# Mutating a nanobody against a hemerythrin-like protein

The target is a hemerythrin-like domain-containing protein from Pseudomonadota.

Target sequence: MAYFTWSEELRVGNSFIDSDHQKLISLVNRLHDAMAQGHGKDILGKIFDELIRYTREHFTREEEHMQKIRYADFAAHKQEHDKLIKDVVDLQSKFNAGNGMLSVQVSGFLRNWLVNHIMKTDTKLASALQAA

Starting nanobody, numbered sequentially along the chain: QVQLVESGGGLVQAGGSLRLSCAASGSISIINSMGWYRQAPGKERELVAAINTGDGNTYYADSVKGRFTISRDNAKNTVYLQMNSLKPEDTAVYYCAALDLARNENYWGQGTQVTVSS

Computed backbone of the complex, before any changes:
Amino acid sequence: MAYFTWSEELRVGNSFIDSDHQKLISLVNRLHDAMAQGHGKDILGKIFDELIRYTREHFTREEEHMQKIRYADFAAHKQEHDKLIKDVVDLQSKFNAGNGMLSVQVSGFLRNWLVNHIMKTDTKLASALQAA
Amino acid sequence: QVQLVESGGGLVQAGGSLRLSCAASGSISIINSMGWYRQAPGKERELVAAINTGDGNTYYADSVKGRFTISRDNAKNTVYLQMNSLKPEDTAVYYCAALDLARNENYWGQGTQVTVSS
């Protein structure tokens, strides 16, 4: 069983959002599995880089759509995005500074953040996009 | 203010087993991960195994995967490293480490010698 399993409870009902979330979940699983398989810092770092890049791309897609429909909660939703990016970049900096024990912190942080963000914040966005 | 005390090192024949212990004391609540590093003479210190003190996620270096197991006794704030099928290349000083994530700093034990004879 994967570390972070996609479930229909996570579906928000928007095709690009649901697709991006499944890809993000797969990247979290890749990081966790590489850690469990004992891969070194270079491989873990490459997966971490890809995860951050894809997260930024996903957030950009959401924010562009929010602007198109003049989404009322755009500022609050973007604040959640900006905070995660800051937190993940901070974790990446600590990891790159050579603290290998940080690896066991990252996957749990990302899983918890994604579940909370999807269930609370992206659900509202998906509803707004549907009504537009 | 975290203090780490290792025990359990020693001399063992190849193929044998040892169990290392590391007891943490002091400001325990700041510790987010615990783990084991090792350093052989003339080599850089390398992370061998780590455990997240909250959710129990683990990491093992490729060189020890399947042979070593890290575990934690939450009640005693102690981590263990069960080392099975030991090889001469496992010979090193093993250091317990504890991560303070907020400060991105490790606390270190004094180290315990593990020697695996052929």

All structures and binding outcomes here are computed predictions, not measurements.

## Trial 1

With the binder mutations Asn57 to Lys, Leu101 to Val and Asn104 to Phe, predicted binding gets much worse. In the parent, Asn57 of CDR2 hydrogen-bonds to target Ser107. In CDR3, Leu101 rests against target Leu102 and Gln105, with a backbone hydrogen bond to target Lys94, while Asn104 lies on that lysine and bonds to target Asn99. The variant has no reliable pose. Shorter reach at 101 or a lost amide could each matter.

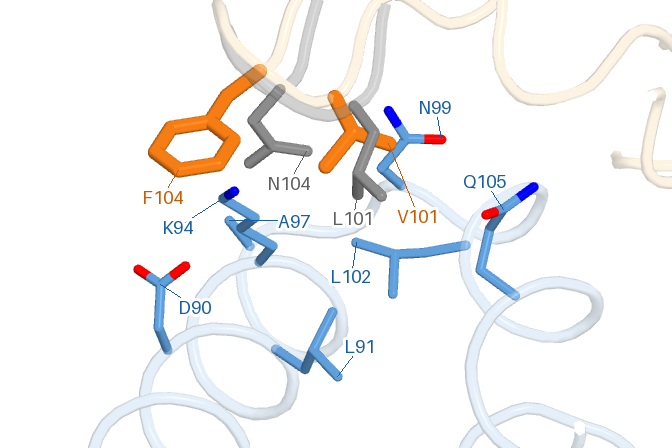
Binder Asn104 to Phe and Leu101 to Val, overlaid on the parent's pose near target Lys94, Asn99 and Leu102, with old side chains gray, new ones orange and target residues blue. Only one of the repeated predictions is pictured each time, with dashes for its possible hydrogen bonds; the text goes by what most predictions agree on, which may be fewer bonds.

## Trial 2

Computed against the parent, Leu101 to Tyr with Asn106 to Glu is strongly negative for binding. Both sit in CDR3, where Asn106 hydrogen-bonds to Asn99 in a target loop. Glutamate is longer, charged and unable to donate a hydrogen bond, while tyrosine brings a hydroxyl toward target Leu102. Either might be why the complex no longer models convincingly.

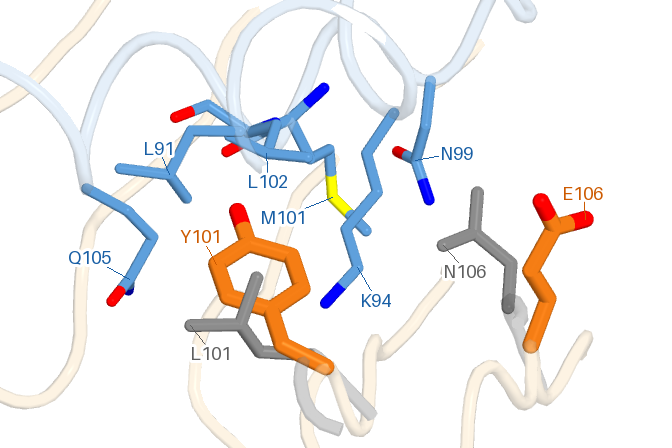
Binder Leu101 to Tyr and Asn106 to Glu, overlaid on the parent's pose near target Lys94, Asn99 and Leu102.

## Trial 3

Introducing Ala97 to Tyr, Ala98 to Ile and Glu105 to Ile in CDR3 is predicted to lower binding sharply. The parent's Ala97 packs against target Met101, which Ala98 just grazes, and Glu105 only brushes target Asn99. The methionine is already surrounded by binder side chains, so crowding is a plausible reason that no dependable pose emerges.

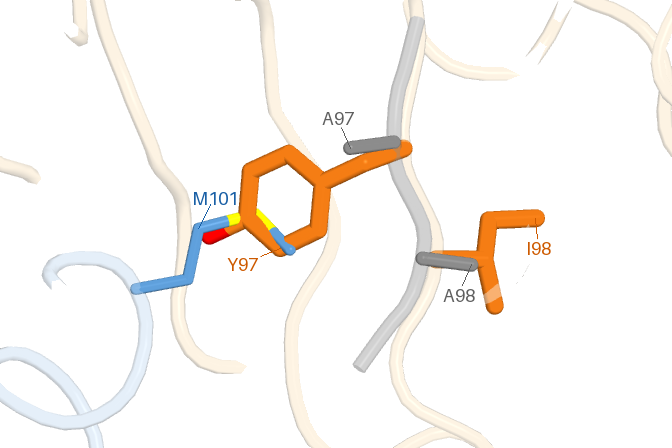
Binder Ala97 to Tyr and Ala98 to Ile, overlaid on the parent's pose beside target Met101.

## Trial 4

Summary for Thr58 to Ala with Leu99 to Tyr: a predicted improvement. Position 58 in CDR2 skims target Val104 both before and after. In CDR3, Leu99 covered target Met101 and Leu102, and tyrosine extends that coverage to target Asn99 and Gln105. Binder Asn32 also settles against Gln105, although binder Lys65 loses its packing on target Gln37, and binder Leu101 lifts off target Leu102 and Gln105.

A broad ring with a polar tip should suit this mixed surface, but the tyrosine is not tested alone. Both mutations go into the new parent.

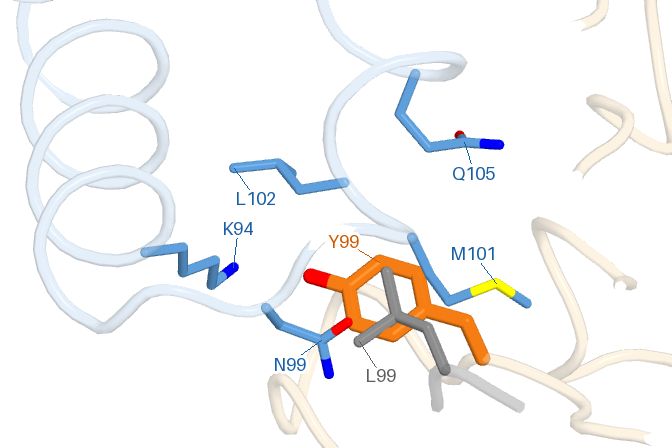
Binder Leu99 to Tyr beside target Asn99, Met101, Leu102 and Gln105.

## Trial 5

Tyr59 to Gly with Leu101 to Ile likely makes the binder neither tighter nor looser than the parent. Tyr59 in CDR2 lies only lightly against target Met35, Ser103 and Val104, and glycine keeps just a trace of the last contact. Ile101 retains the backbone bond to target Lys94 and adds packing on target Lys94, Leu102 and Gln105. A gain may be offsetting a loss, or both may be small. The parent stays.

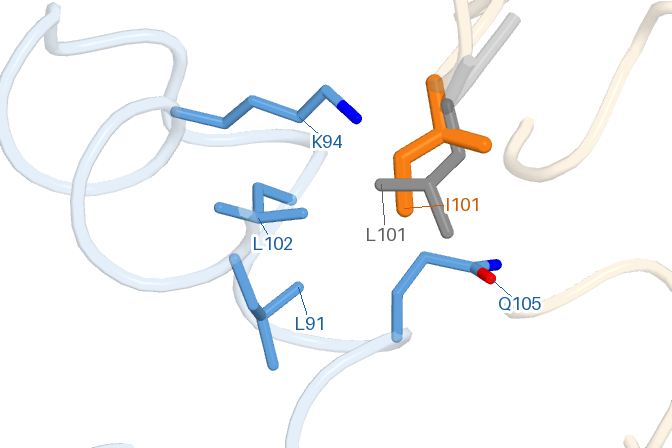
Binder Leu101 to Ile beside target Leu91, Lys94, Leu102 and Gln105.

## Trial 6

When it comes to Ser33 to Arg, predicted binding gets far worse. This CDR1 serine makes two hydrogen bonds to the target, one to the backbone of Met101 and one to Gln105. Bonding to a backbone through so short a side chain implies a close approach, probably with no room for arginine. This mutation alone is enough to leave the pose undefined.

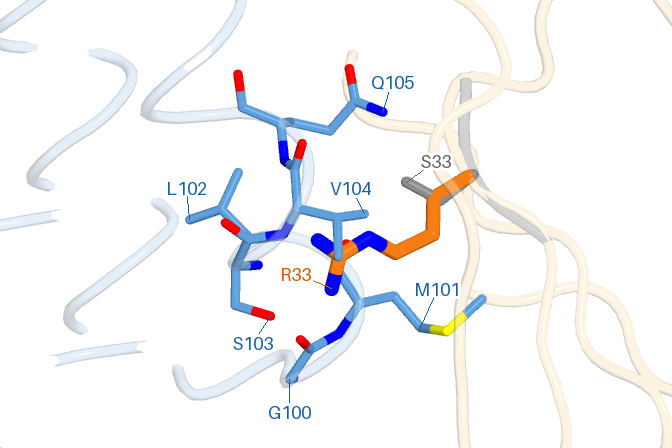
Binder Ser33 to Arg, overlaid on the parent's pose near target Met101 and Gln105.

## Trial 7

For Ser33 to Lys, Tyr99 to Gly and Asn104 to Leu, the computed outcome against the parent is heavily negative. The variant gives up the serine's hydroxyl, the ring spanning target Asn99, Met101, Leu102 and Gln105, and the amide resting on target Lys94. It finds no credible placement. Given the arginine result, lysine at 33 might suffice to explain this, though the other two cannot be cleared.

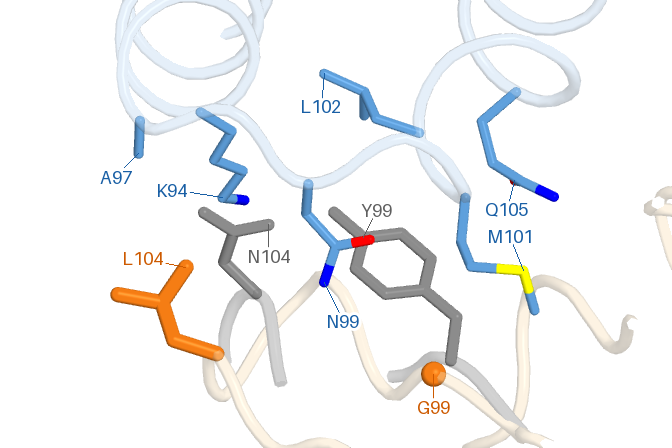
Binder Asn104 to Leu and Tyr99 to Gly, overlaid on the parent's pose near target Lys94, Met101 and Leu102.

## Trial 8

Introducing Ala97 to Met, Tyr99 to Leu and Asn104 to Asp is expected to weaken binding greatly. No trustworthy complex results, yet the starting design docked with leucine at 99, which casts suspicion on the other two mutations. Methionine may crowd target Met101, which the alanine now only grazes. Aspartate might look a good partner for target Lys94, but any such attraction fails to rescue this combination.

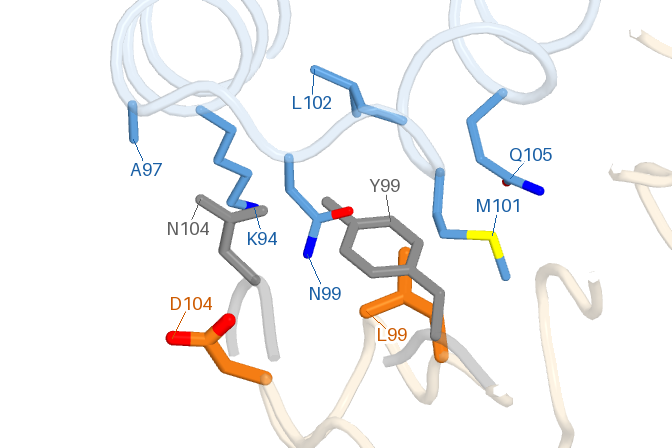
Binder Tyr99 to Leu and Asn104 to Asp, overlaid on the parent's pose near target Lys94, Asn99 and Met101.

## Trial 9

Summary for Ala50 to Lys, Tyr99 to Asn and Leu101 to Ala: a large predicted setback. Ala50 in CDR2 sits at the edge of target Met101 and Val104, an awkward, nonpolar place for a long charged chain. The two CDR3 mutations meanwhile strip hydrophobic surface from the region facing target Leu102. The pose becomes uncertain, and the three effects cannot be separated.

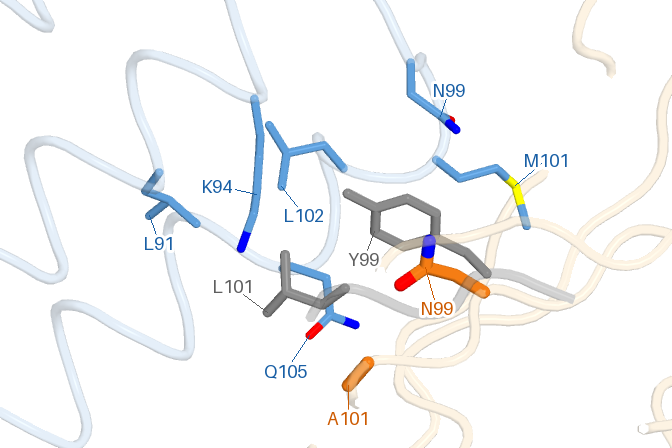
Binder Tyr99 to Asn and Leu101 to Ala, overlaid on the parent's pose near target Lys94, Met101 and Leu102.

## Trial 10

Leu101 to Phe likely makes the binder tighter than the parent. The leucine's one firm contact was its backbone hydrogen bond to target Lys94. Phenylalanine trades this for packing against target Leu91, Lys94, Leu102, Gln105 and Phe109, while binder Asn32 loses its packing on Gln105.

The ring appears to fill a largely hydrophobic patch on the target's helices that leucine could not span. Tyrosine's poor showing in trial 2 may therefore reflect its hydroxyl or the accompanying Glu106 more than ring size. Phe101 is carried forward.

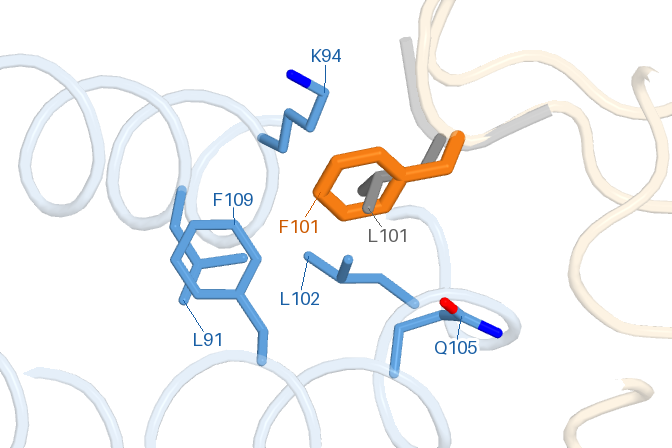
Binder Leu101 to Phe beside target Leu91, Lys94, Leu102, Gln105 and Phe109.

## Trial 11

Now, with Ile51 to Arg and Tyr99 to His, modelled binding gets much worse. Histidine is smaller and more polar than the tyrosine covering target Met101 and Leu102. Ile51 in CDR2 hardly meets target Val104, but this position usually points into a nanobody's core, so arginine could disturb the loop itself. Without a convincing pose, both explanations remain open.

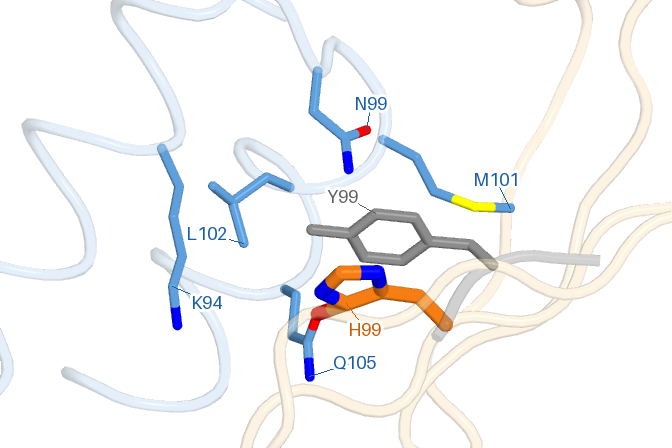
Binder Tyr99 to His near target Asn99, Met101, Leu102 and Gln105.

## Trial 12

Computed against the parent, Ala58 to Ile is flat for binding. The larger side chain still only brushes target Val104, although neighboring binder Asn57 now packs against that valine. Threonine, alanine and isoleucine have all stayed at the margin of the interface, suggesting that this position has little to offer. Alanine is retained.

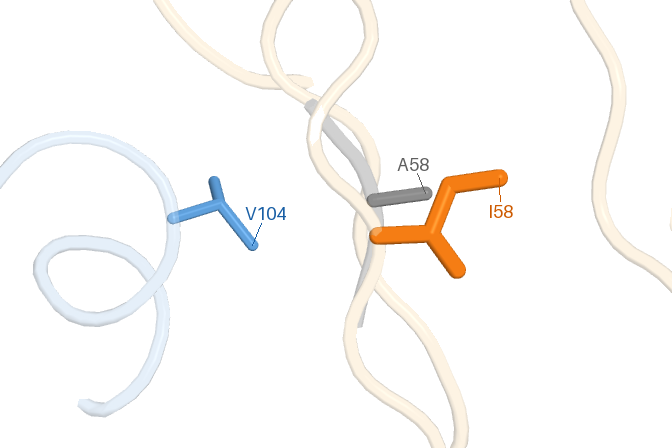
Binder Ala58 to Ile beside target Val104.

## Trial 13

Introducing Ser33 to Glu is predicted to cut binding severely. It removes the hydroxyl that bonds to target Gln105 and the backbone of target Met101, and no reliable pose remains. Since a negative side chain fares as badly as a positive one, the sign of the charge is unlikely to be the issue. The site probably needs something small and uncharged.

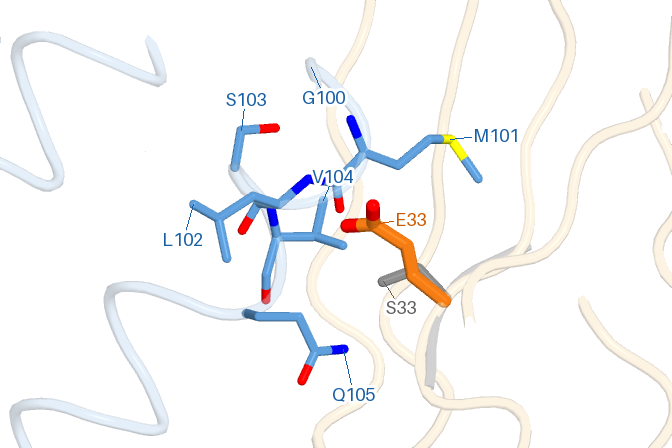
Binder Ser33 to Glu, overlaid on the parent's pose near target Met101 and Gln105.

## Trial 14

Summary for Ala97 to Val with Ala102 to Val, both in CDR3: a neutral change in predicted binding. Val97 turns a glancing contact with target Met101 into real packing, and binder Ala50 closes in on the methionine too. Position 102 still just skims target Lys94, while binder Asn104 loses a hydrogen bond to that lysine's backbone. Modest growth at 97 seems tolerable, but with no net gain the parent is kept.

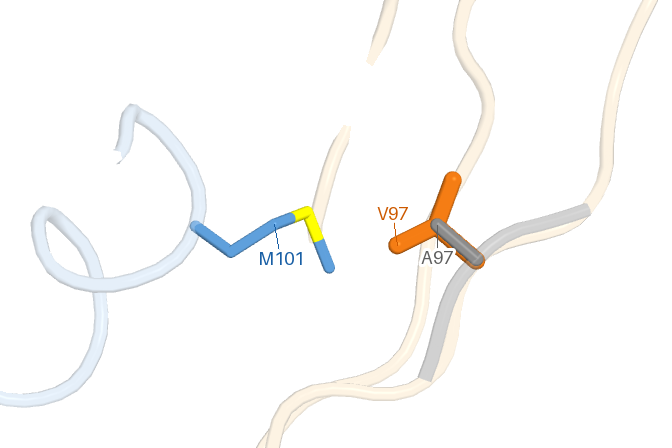
Binder Ala97 to Val beside target Met101.

## Trial 15

Asn106 to His likely makes the binder far looser than the parent. The CDR3 asparagine hydrogen-bonds to target Asn99, and with histidine the complex cannot be placed with any confidence. Histidine can form hydrogen bonds too, so the amide's size and geometry are probably what matter. That would also fit the result with glutamate in trial 2.

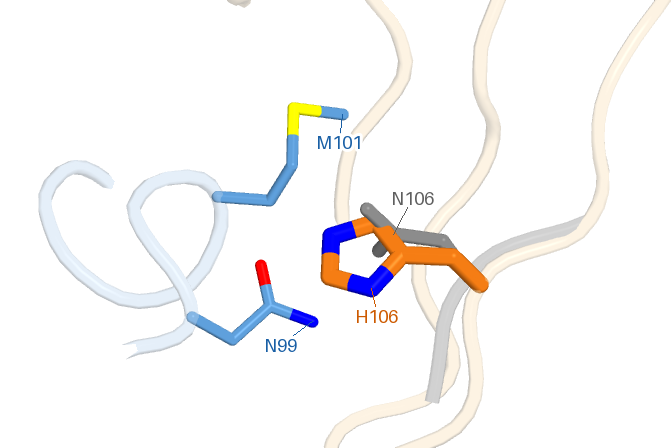
Binder Asn106 to His, overlaid on the parent's pose near target Asn99 and Met101.

## Trial 16

As for Gly35 to Ile with Tyr99 to Ser, predicted binding falls steeply. Gly35 in CDR1 lies just within reach of target Met101, and a branched side chain could take up space the methionine needs. Serine keeps a hydroxyl at 99 but loses the ring that covers target Met101 and Leu102. Either change could account for the lack of a settled pose.

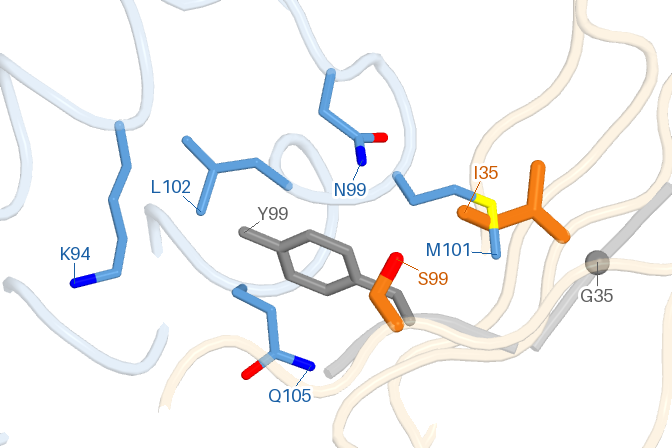
Binder Tyr99 to Ser and Gly35 to Ile, overlaid on the parent's pose near target Met101 and Leu102.

## Trial 17

For Asn52 to Val with Asp55 to Tyr in CDR2, the computed outcome against the parent is strongly negative. Asn52 both packs on target Val104 and hydrogen-bonds to its backbone, and a valine side chain could manage only the packing. Asp55 scarcely meets target Gly108. The lost bond is a reasonable suspect, but the variant's pose is too uncertain to exclude trouble from the bulky tyrosine.

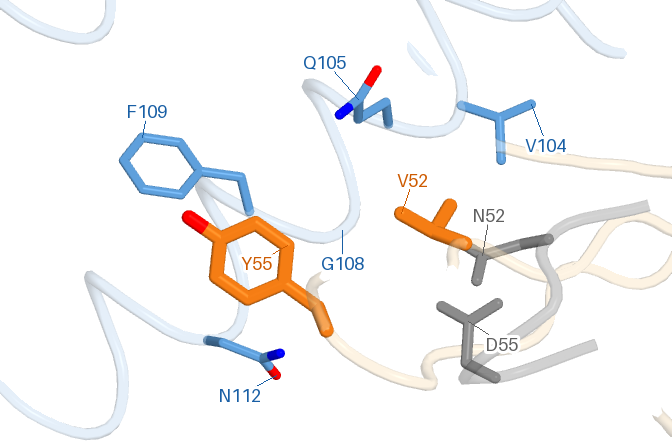
Binder Asn52 to Val and Asp55 to Tyr near target Val104, Gln105 and Gly108.

## Trial 18

Introducing Asp100 to Arg, Ala102 to Val and Glu105 to Thr in CDR3 is expected to raise binding. Before and after, position 100 has no lasting target contact, 102 grazes target Lys94 and 105 grazes target Asn99. The contacts do not explain the gain. Removing two acids and adding a base could alter the loop's shape or electrostatics, but that is conjecture. All three mutations are kept.

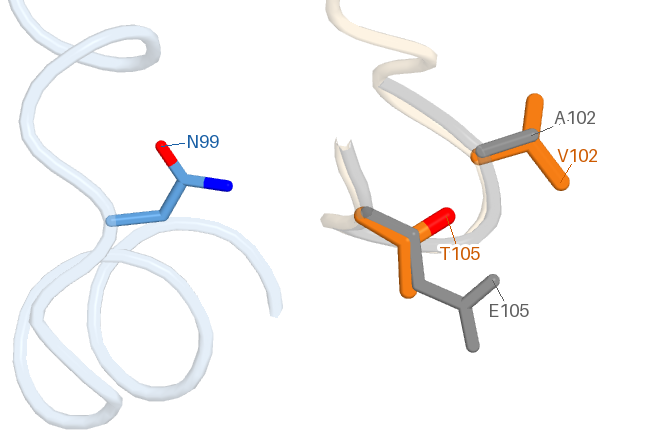
Binder Ala102 to Val and Glu105 to Thr, shown with target Asn99.

## What the target wants from a binder

The best design is the one from trial 18, carrying Thr58 to Ala, Leu99 to Tyr, Asp100 to Arg, Leu101 to Phe, Ala102 to Val and Glu105 to Thr. It is predicted to bind far better than the start, though its modelled interface is only moderately confident.

Final nanobody sequence: QVQLVESGGGLVQAGGSLRLSCAASGSISIINSMGWYRQAPGKERELVAAINTGDGNAYYADSVKGRFTISRDNAKNTVYLQMNSLKPEDTAVYYCAAYRFVRNTNYWGQGTQVTVSS

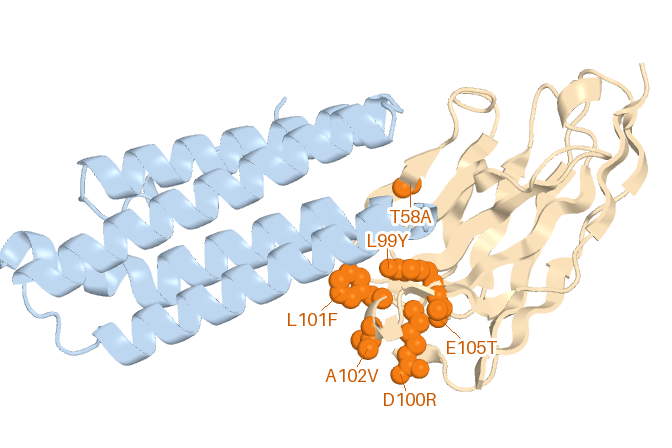
The whole final complex, with the target pale blue, the binder pale orange and side chains that differ from the start as orange spheres.

The predictions favor two aromatic rings in CDR3. Phenylalanine at binder 101, the one gain isolated by a single mutation, covers the patch around target Leu91, Leu102 and Phe109. Tyrosine at binder 99 spans target Asn99, Met101, Leu102 and Gln105. Every variant replacing it does badly, though always alongside other mutations.

Around these rings, the predictions favor short, neutral hydrogen-bonding side chains. The evidence is clearest for binder Ser33, which bonds to target Gln105 and the Met101 backbone, and binder Asn106, which pairs with target Asn99. Binder Asn52 and Asn57 at the backbone of target Val104, and binder Asn104 at target Lys94, also look worth keeping, on less direct evidence.

Target Met101 rests against the binder's framework Tyr37, and the models favor keeping nearby binder positions 35, 50 and 97 small, with valine tolerated at 97. They argue against long charged residues at 33, histidine at 106 and, more tentatively, added bulk around that methionine. Peripheral binder positions 58, 100, 102 and 105 appear to leave more room for variation.